# Shaping a minibinder against a heptose phosphatase

The starting design is a 69-residue minibinder, two helices joined by a loop, with no confident pose on its target. That target is D,D-heptose 1,7-bisphosphate phosphatase from the Parcubacteria group, possibly a single domain of it.

Target: MTGDKKNRAVFFDRDGVIFAPVKKESSGKQFRETGATRAPYSIAEFLAAGGVMEGAEAVLRALRDRGFLTILATNQPDVGYGHLTREEWERIHAHATSLPFDDMFVCFHGRDDGCDCKKPRPGMLFEAAHKWSIDLTTSYFVGDTESDTGAAKAAGCKSILIDAWYNRDVLSDFKIPHLQDLVKIVR

Starting design: MAERRYTREELREFLEDYRAFLKDYFDFLRFYGPDPDKLDSRERAELAQYRKEDRQYRAQYRRMRRNLR

In silico complex, binder last:
Amino acid sequence: MTGDKKNRAVFFDRDGVIFAPVKKESSGKQFRETGATRAPYSIAEFLAAGGVMEGAEAVLRALRDRGFLTILATNQPDVGYGHLTREEWERIHAHATSLPFDDMFVCFHGRDDGCDCKKPRPGMLFEAAHKWSIDLTTSYFVGDTESDTGAAKAAGCKSILIDAWYNRDVLSDFKIPHLQDLVKIVR
Amino acid sequence: MAERRYTREELREFLEDYRAFLKDYFDFLRFYGPDPDKLDSRERAELAQYRKEDRQYRAQYRRMRRNLR
């Protein structure tokens, strides 16, 4: 690739953005407050939580129709942490691969593995930018945590945060209540 | 100001619930660690919630021990 043409991209986290989060049930119940969530550990949990977020496919198609590359960039440490097998992870992740993304980048590392790719490090965004000749300065990262906005900042792209109780104090360039609102921001 | 009194059965049931809570909390600590500076915002919020709940369990345990029938 020469570098004469620069593409724009919208990067997406998976869990909490594209996939409905699984409500975490505590074994101890006396003082449990609601709101805790996690990634699915099984296909049954994924489906029970609602699976793919409402409007995800339509948003991806709309952004591609506007000339953006749509790229998944996700930290997936749960296989290495032992919460699920790689096979079960693949069954769940197939629901993302069936969506109209142009590419996917997955970091399987845990927090102490010292990689360059695990968000908030920008390695996946840089890899995508190299592969697809992306101008990160005209691109966006859509996420729900500080890991996502941190990766966007480190890579030099704009951040869009989907509002959630756990990210009230997280700074971002934009904050939207629902994934469907993305088409109002990204032009 | 007046505290209710508790039976030994109520204390036993409380401790079973607390042990179940602690299993989840320690599993979290094993996989994610105790340092909020190494966690993302979702993980930090979950850690804070575990710590708040643990303080509540400890406070309730102390009340039950003081007022055991």

Nothing here is measured: every structure and every effect on binding comes from computation. Each round makes replacements in the binder and compares the variant with the incumbent, the best design so far.

## Round 1: R12E

Is R12E a neutral change for binding?

Result: Yes, it is predicted to be about neutral. Reversing this charge in the first helix leaves the binder without a settled pose, and R12 stays.

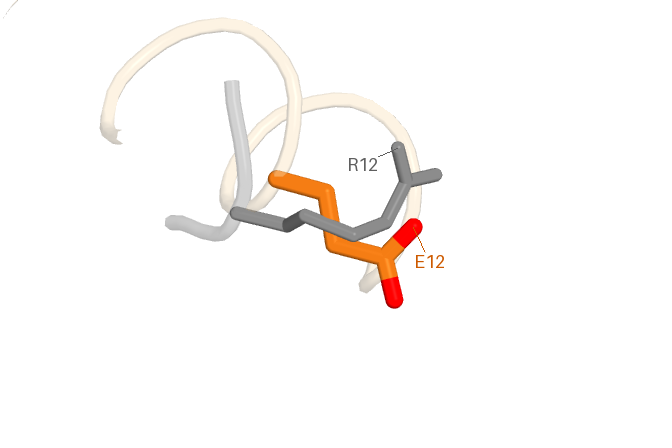
R12E, with no target residue near enough to draw; close-ups show the old side chain gray, the new one orange and target residues blue. Here and below, any dashes link polar atoms that lie close in one sampled model; the discussion ignores those that don't recur across predictions.

## Round 2: D40L

Is D40L a help, a hindrance or neither?

Result: A predicted hindrance. The binder's loop trades a carboxylate for a hydrophobic side chain, but neither version docks reliably, so contacts offer no explanation. D40 stays.

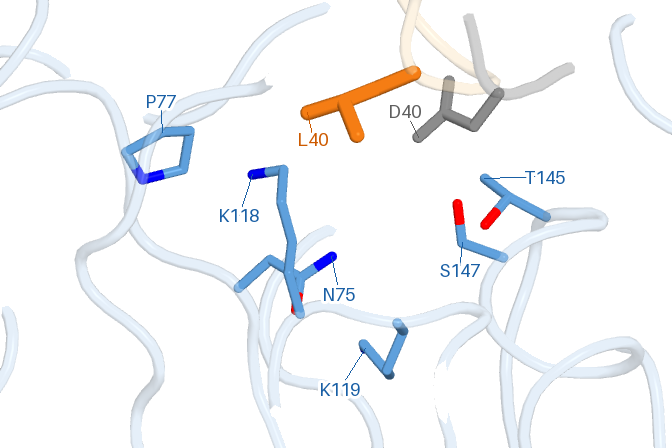
D40L with target residues including K118, K119, T145 and S147.

## Round 3: A20D and A45F

Following A20D and A45F, how does the binder compare with the incumbent?

Result: It is predicted to bind better, and becomes the incumbent. A defined pose appears. D20, in the first helix, rests against target S27, while F45, in the second, packs on target A36, W165 and Y166. A phenyl ring can plausibly fill space beside those aromatics that alanine cannot, though the two replacements share the credit.

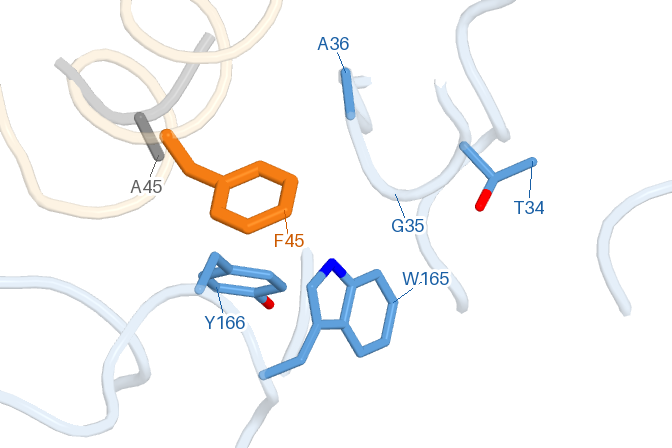
A45F with target T34, G35, A36, W165 and Y166.

## Round 4: D24F and E53Y

Are D24F and E53Y neutral together?

Result: No, they are predicted to be detrimental, and both are dropped. In the incumbent, D24 in the first helix hydrogen-bonds to the side chain and backbone of target S27. E53 in the second lies against target F31 and E33, bonding to the latter's backbone. With rings in place of these carboxylates the pose becomes uncertain, perhaps because the hydrogen bonds are disrupted.

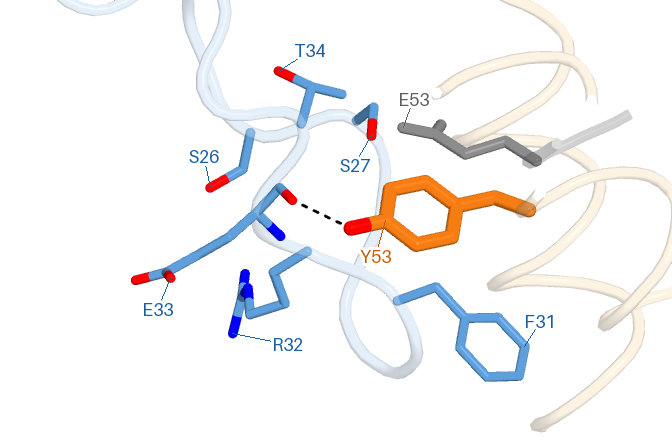
E53Y with target S26, S27 and F31 to T34.

## Round 5: Y57F

What is the verdict on Y57F?

Result: A large hindrance to predicted binding, with no reliable pose left. Y57, in the second helix, packs against target Q30 and F31, which phenylalanine should also manage. The hydroxyl seems to matter, but these contacts do not show why. Y57 stays.

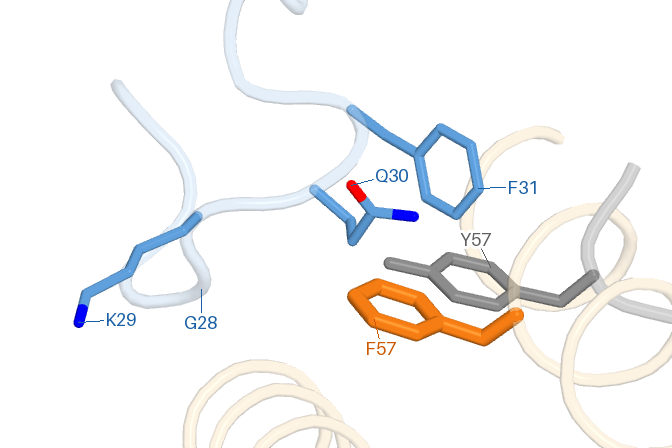
Y57F with target G28, K29, Q30 and F31.

## Round 6: L39R and Q60N

How does the binder fare after L39R and Q60N?

Result: It is expected to bind far worse, and loses its defined pose. Loop residue L39 has no lasting target contact, while Q60 in the second helix leans on target F31. Asparagine may be too short to reach that ring, or arginine may disturb the binder's loop. Neither is kept.

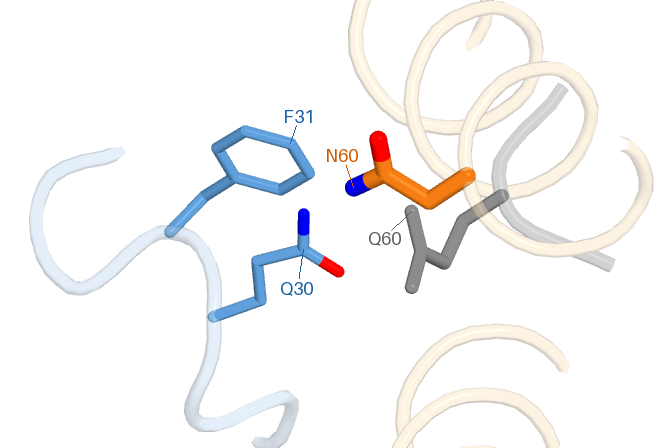
Q60N with target Q30 and F31.

## Round 7: E46T and Q49Y

Do E46T and Q49Y leave binding unchanged?

Result: No, modelled binding weakens, and the pair is discarded. Both sit in the second helix, where E46 forms a salt bridge with target K24 and packs on A36, and Q49 only grazes target E33 and T34. The variant has no dependable pose. Threonine cannot keep the charge pair, a plausible cost, though the bulky tyrosine may contribute.

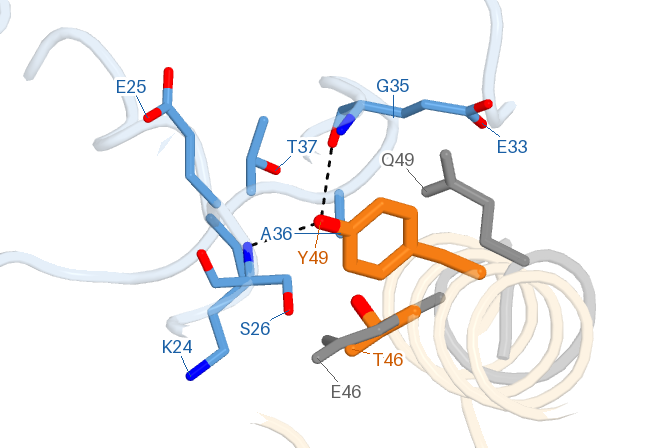
Q49Y and E46T with target residues including K24, E33 and A36.

## Round 8: D17N and R42H

Do D17N and R42H help, hinder or do neither?

Result: They greatly hinder predicted binding, leaving the pose unresolved. D17, in the first helix, hydrogen-bonds to the backbone of target K29 and Q30. R42, in the second, forms a salt bridge with target D144 and bonds to target T37 and the D15 backbone. Either loss of charge could be responsible, and histidine also lacks arginine's reach. Both originals stay.

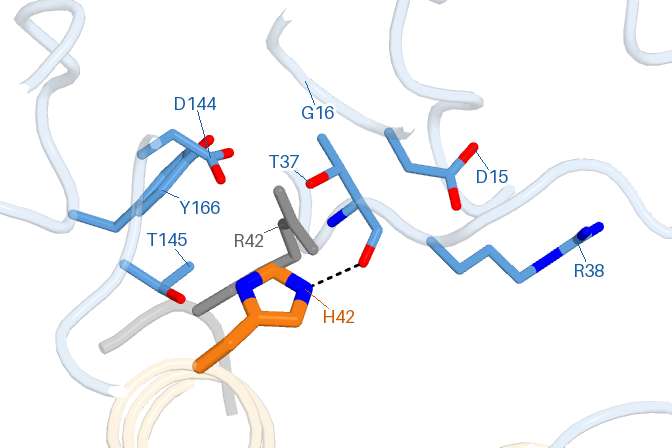
R42H with target residues including D15, T37, D144 and T145.

## Round 9: D17L

With D17L alone, how does the binder compare with the incumbent?

Result: Its computed binding is far worse, and it no longer docks reliably. Leucine is close to aspartate in size but cannot accept hydrogen bonds from the backbone of target K29 and Q30. This suggests that those bonds matter more than packing on target G28 and K29. D17 stays.

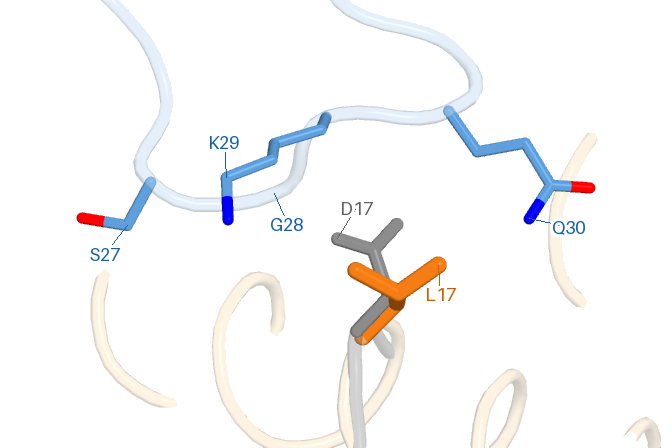
D17L, laid onto the earlier design's pose, with target S27 to Q30.

## Round 10: D20Q and R30K

Is the combination of D20Q and R30K neutral?

Result: No, the prediction is that it is detrimental, so neither is adopted. In the first helix, D20 packs on target S27 and R30 merely brushes target R111. Such light contacts do not explain why the pose becomes uncertain.

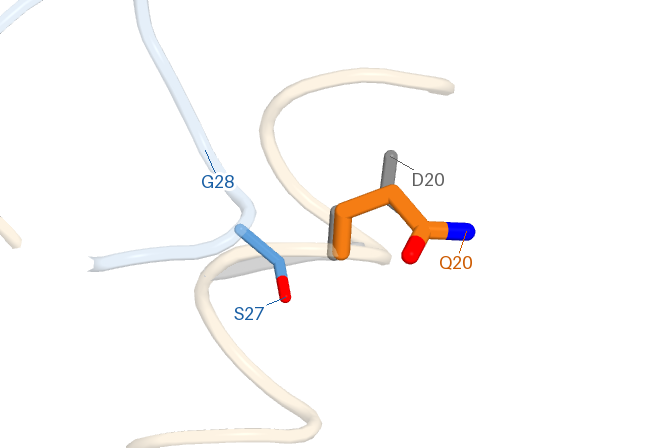
D20Q with target S27 and G28.

## Round 11: K38L and Q60H

What is the verdict on K38L and Q60H?

Result: A large help to predicted binding, making this the new incumbent. H60 keeps glutamine's packing on target F31 and adds a hydrogen bond to target Q30, as suits a ring that is both flat and polar. Loop position 38 makes no sustained target contact as either lysine or leucine, but could influence the loop's shape, so neither replacement can claim the gain alone.

Elsewhere, binder D27, D40 and S41 gain hydrogen bonds to target H83, S147 and E146, respectively. Binder F14 and Y57 lose their packing on target Q30, and binder F31 loses a backbone hydrogen bond with target R111.

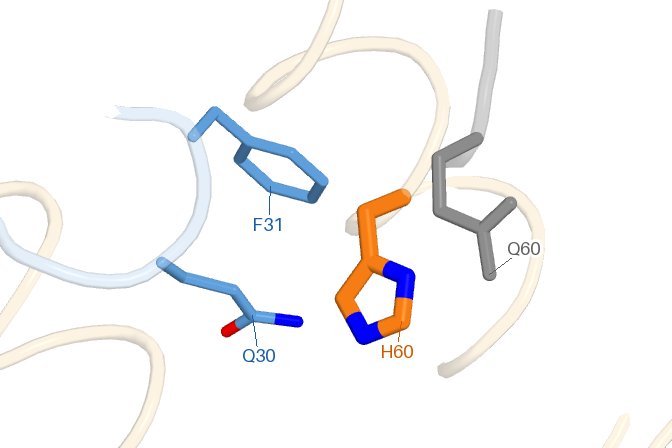
Q60H with target Q30 and F31.

## Round 12: Q49R

Following Q49R, where does the binder stand?

Result: It is predicted to bind far worse, so Q49 stays. In the incumbent, glutamine packs on target E33, T34 and A36 and hydrogen-bonds to the A36 backbone. Arginine touches target E33 and G35, losing that bond without gaining a salt bridge. Farther off, binder Y57 regains target Q30, while binder F31 leaves target H83. Like tyrosine earlier, arginine may be too large here.

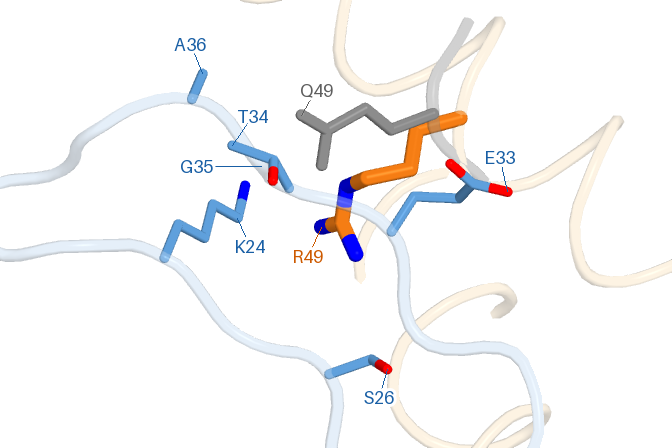
Q49R with target K24, S26 and E33 to A36.

## Round 13: K52R

Is K52R neutral as far as binding goes?

Result: No, it is predicted to be beneficial, and joins the incumbent. Either side chain, projecting from the second helix, packs on target E33 and forms a salt bridge with it. Arginine's broad guanidinium group may hold that carboxylate in better geometry. Binder Q49 also trades packing on target T34 for a bond to the E33 backbone, and binder F21 meets target S26.

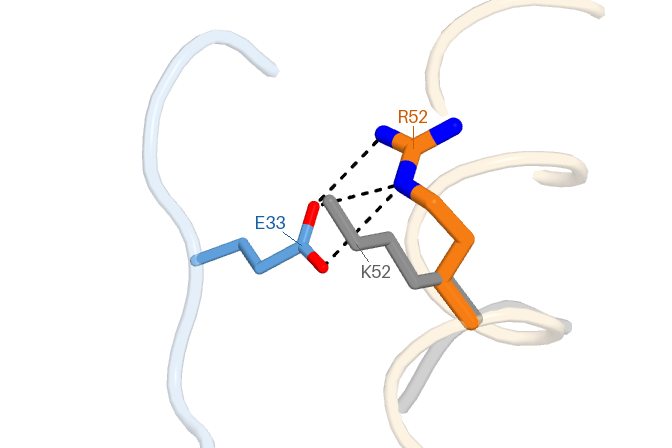
K52R with target E33.

## Round 14: E53L

Is E53L a help, a hindrance or neither?

Result: A large predicted hindrance, so E53 stays. Glutamate hydrogen-bonds to target S26 and the E33 backbone while lying along target F31, R32 and E33. Leucine only packs, on target F31 and T34. Binder R52 picks up a bond to the E33 backbone, but binder Q49 loses its own. The site appears to need a polar tip that ties together two stretches of the target's loop.

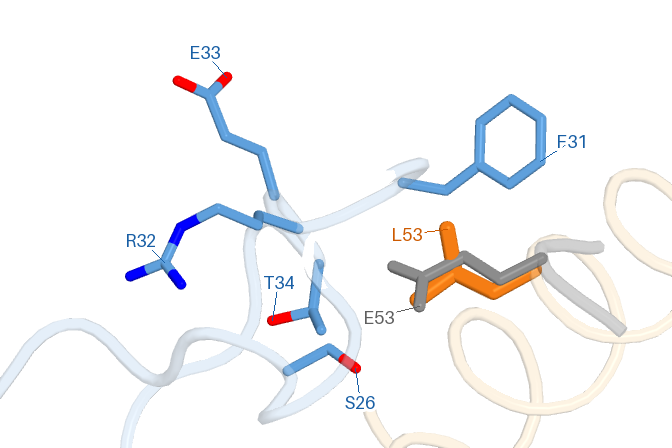
E53L with target S26 and F31 to T34.

## Round 15: R44A and E53F

After R44A and E53F, how does the binder compare with the incumbent?

Result: It is expected to bind far worse, with no trustworthy pose, and both are dropped. Alanine removes the salt bridge from R44, in the second helix, to target E146. Phenylalanine, like leucine, cannot make E53's hydrogen bonds. That loss might suffice, so the value of R44 remains uncertain.

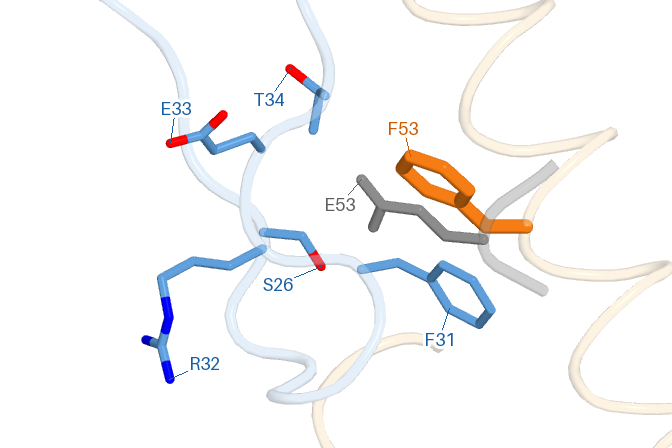
E53F with target S26 and F31 to T34.

## Round 16: Y18F

Is Y18F a neutral change?

Result: Yes, roughly neutral in the predictions, and the incumbent keeps Y18. Neither ring at this first-helix position holds a contact with the target, which probably makes the hydroxyl dispensable. Elsewhere, binder F21 leaves target S26, and binder Y57 hydrogen-bonds to the backbone of target K29 and Q30, a possible clue to the cost of Y57F.

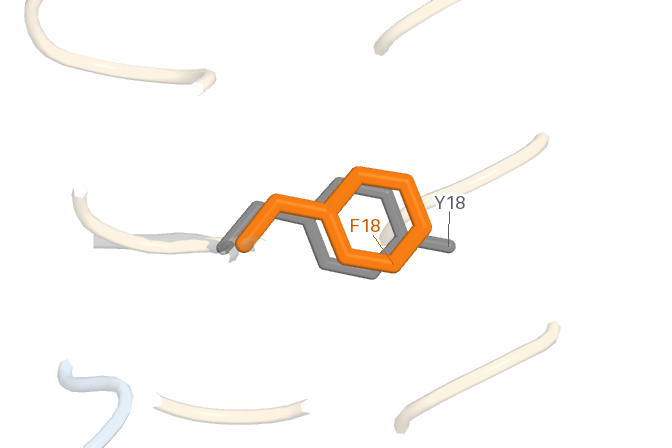
Y18F, with no target residue near enough to draw.

## Round 17: D17K and D27R

What is the verdict on D17K and D27R?

Result: A severe hindrance to modelled binding, and neither is kept. Both reverse charges in the first helix, where D17 bonds to the backbone of target K29 and Q30, and D27 to target H83. The pose becomes uncertain. Lysine cannot accept the backbone's hydrogen bonds, which fits the earlier results at position 17, but D27R may add to the damage.

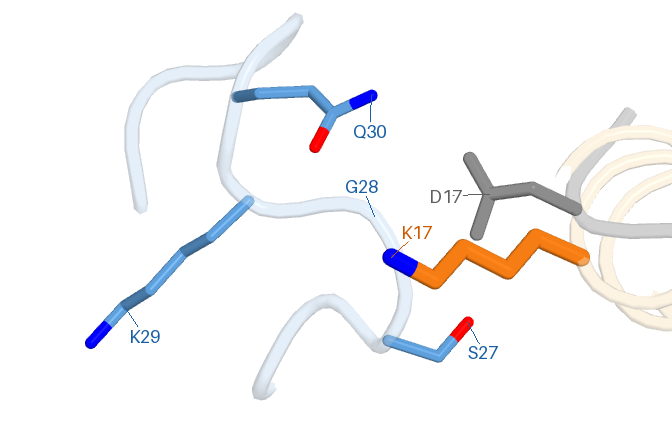
D17K with target S27, G28, K29 and Q30.

## What this target wants from a binder

The best design is the incumbent from round 13, carrying A20D, K38L, A45F, K52R and Q60H. It has a confidently modelled interface and is predicted to bind far better than the start.

Final design: MAERRYTREELREFLEDYRDFLKDYFDFLRFYGPDPDLLDSRERFELAQYRREDRQYRAHYRRMRRNLR

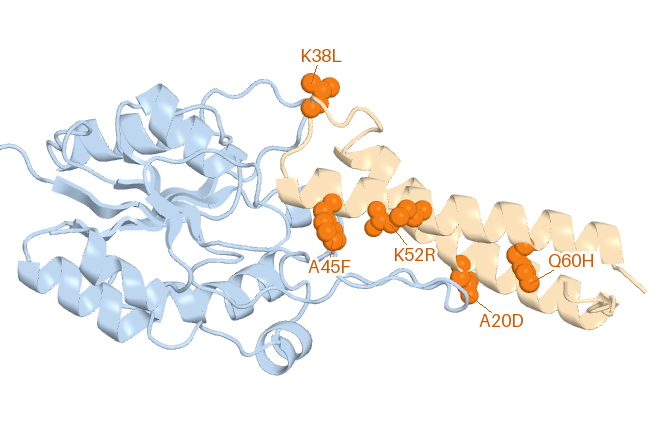
The whole final complex, target pale blue and binder pale orange, with side chains that differ from the start as orange spheres.

The predictions favor a binder that holds the target's K24 to T37 loop through hydrogen bonds, many to its backbone. Single replacements support aspartate at binder position 17, glutamine at 49, glutamate at 53 and tyrosine at 57, along with arginine at 52 opposite target E33.

Other preferences rest on paired replacements and modelled contacts, so they are less certain. Binder F45 packs against target W165 and Y166, and binder H60 against target Q30 and F31. Binder D20 and D24 meet target S27, while binder D27 and D40 bond to target H83 and S147. Binder R42, R44 and E46 pair with the opposite charges of target D144, E146 and K24.

The predictions argue against hydrophobic side chains at binder positions 17, 40 and 53, larger ones at 49, and removing the hydroxyl at 57. Even beside an acidic target residue, an added positive charge can cost more than it brings if it displaces a backbone hydrogen bond.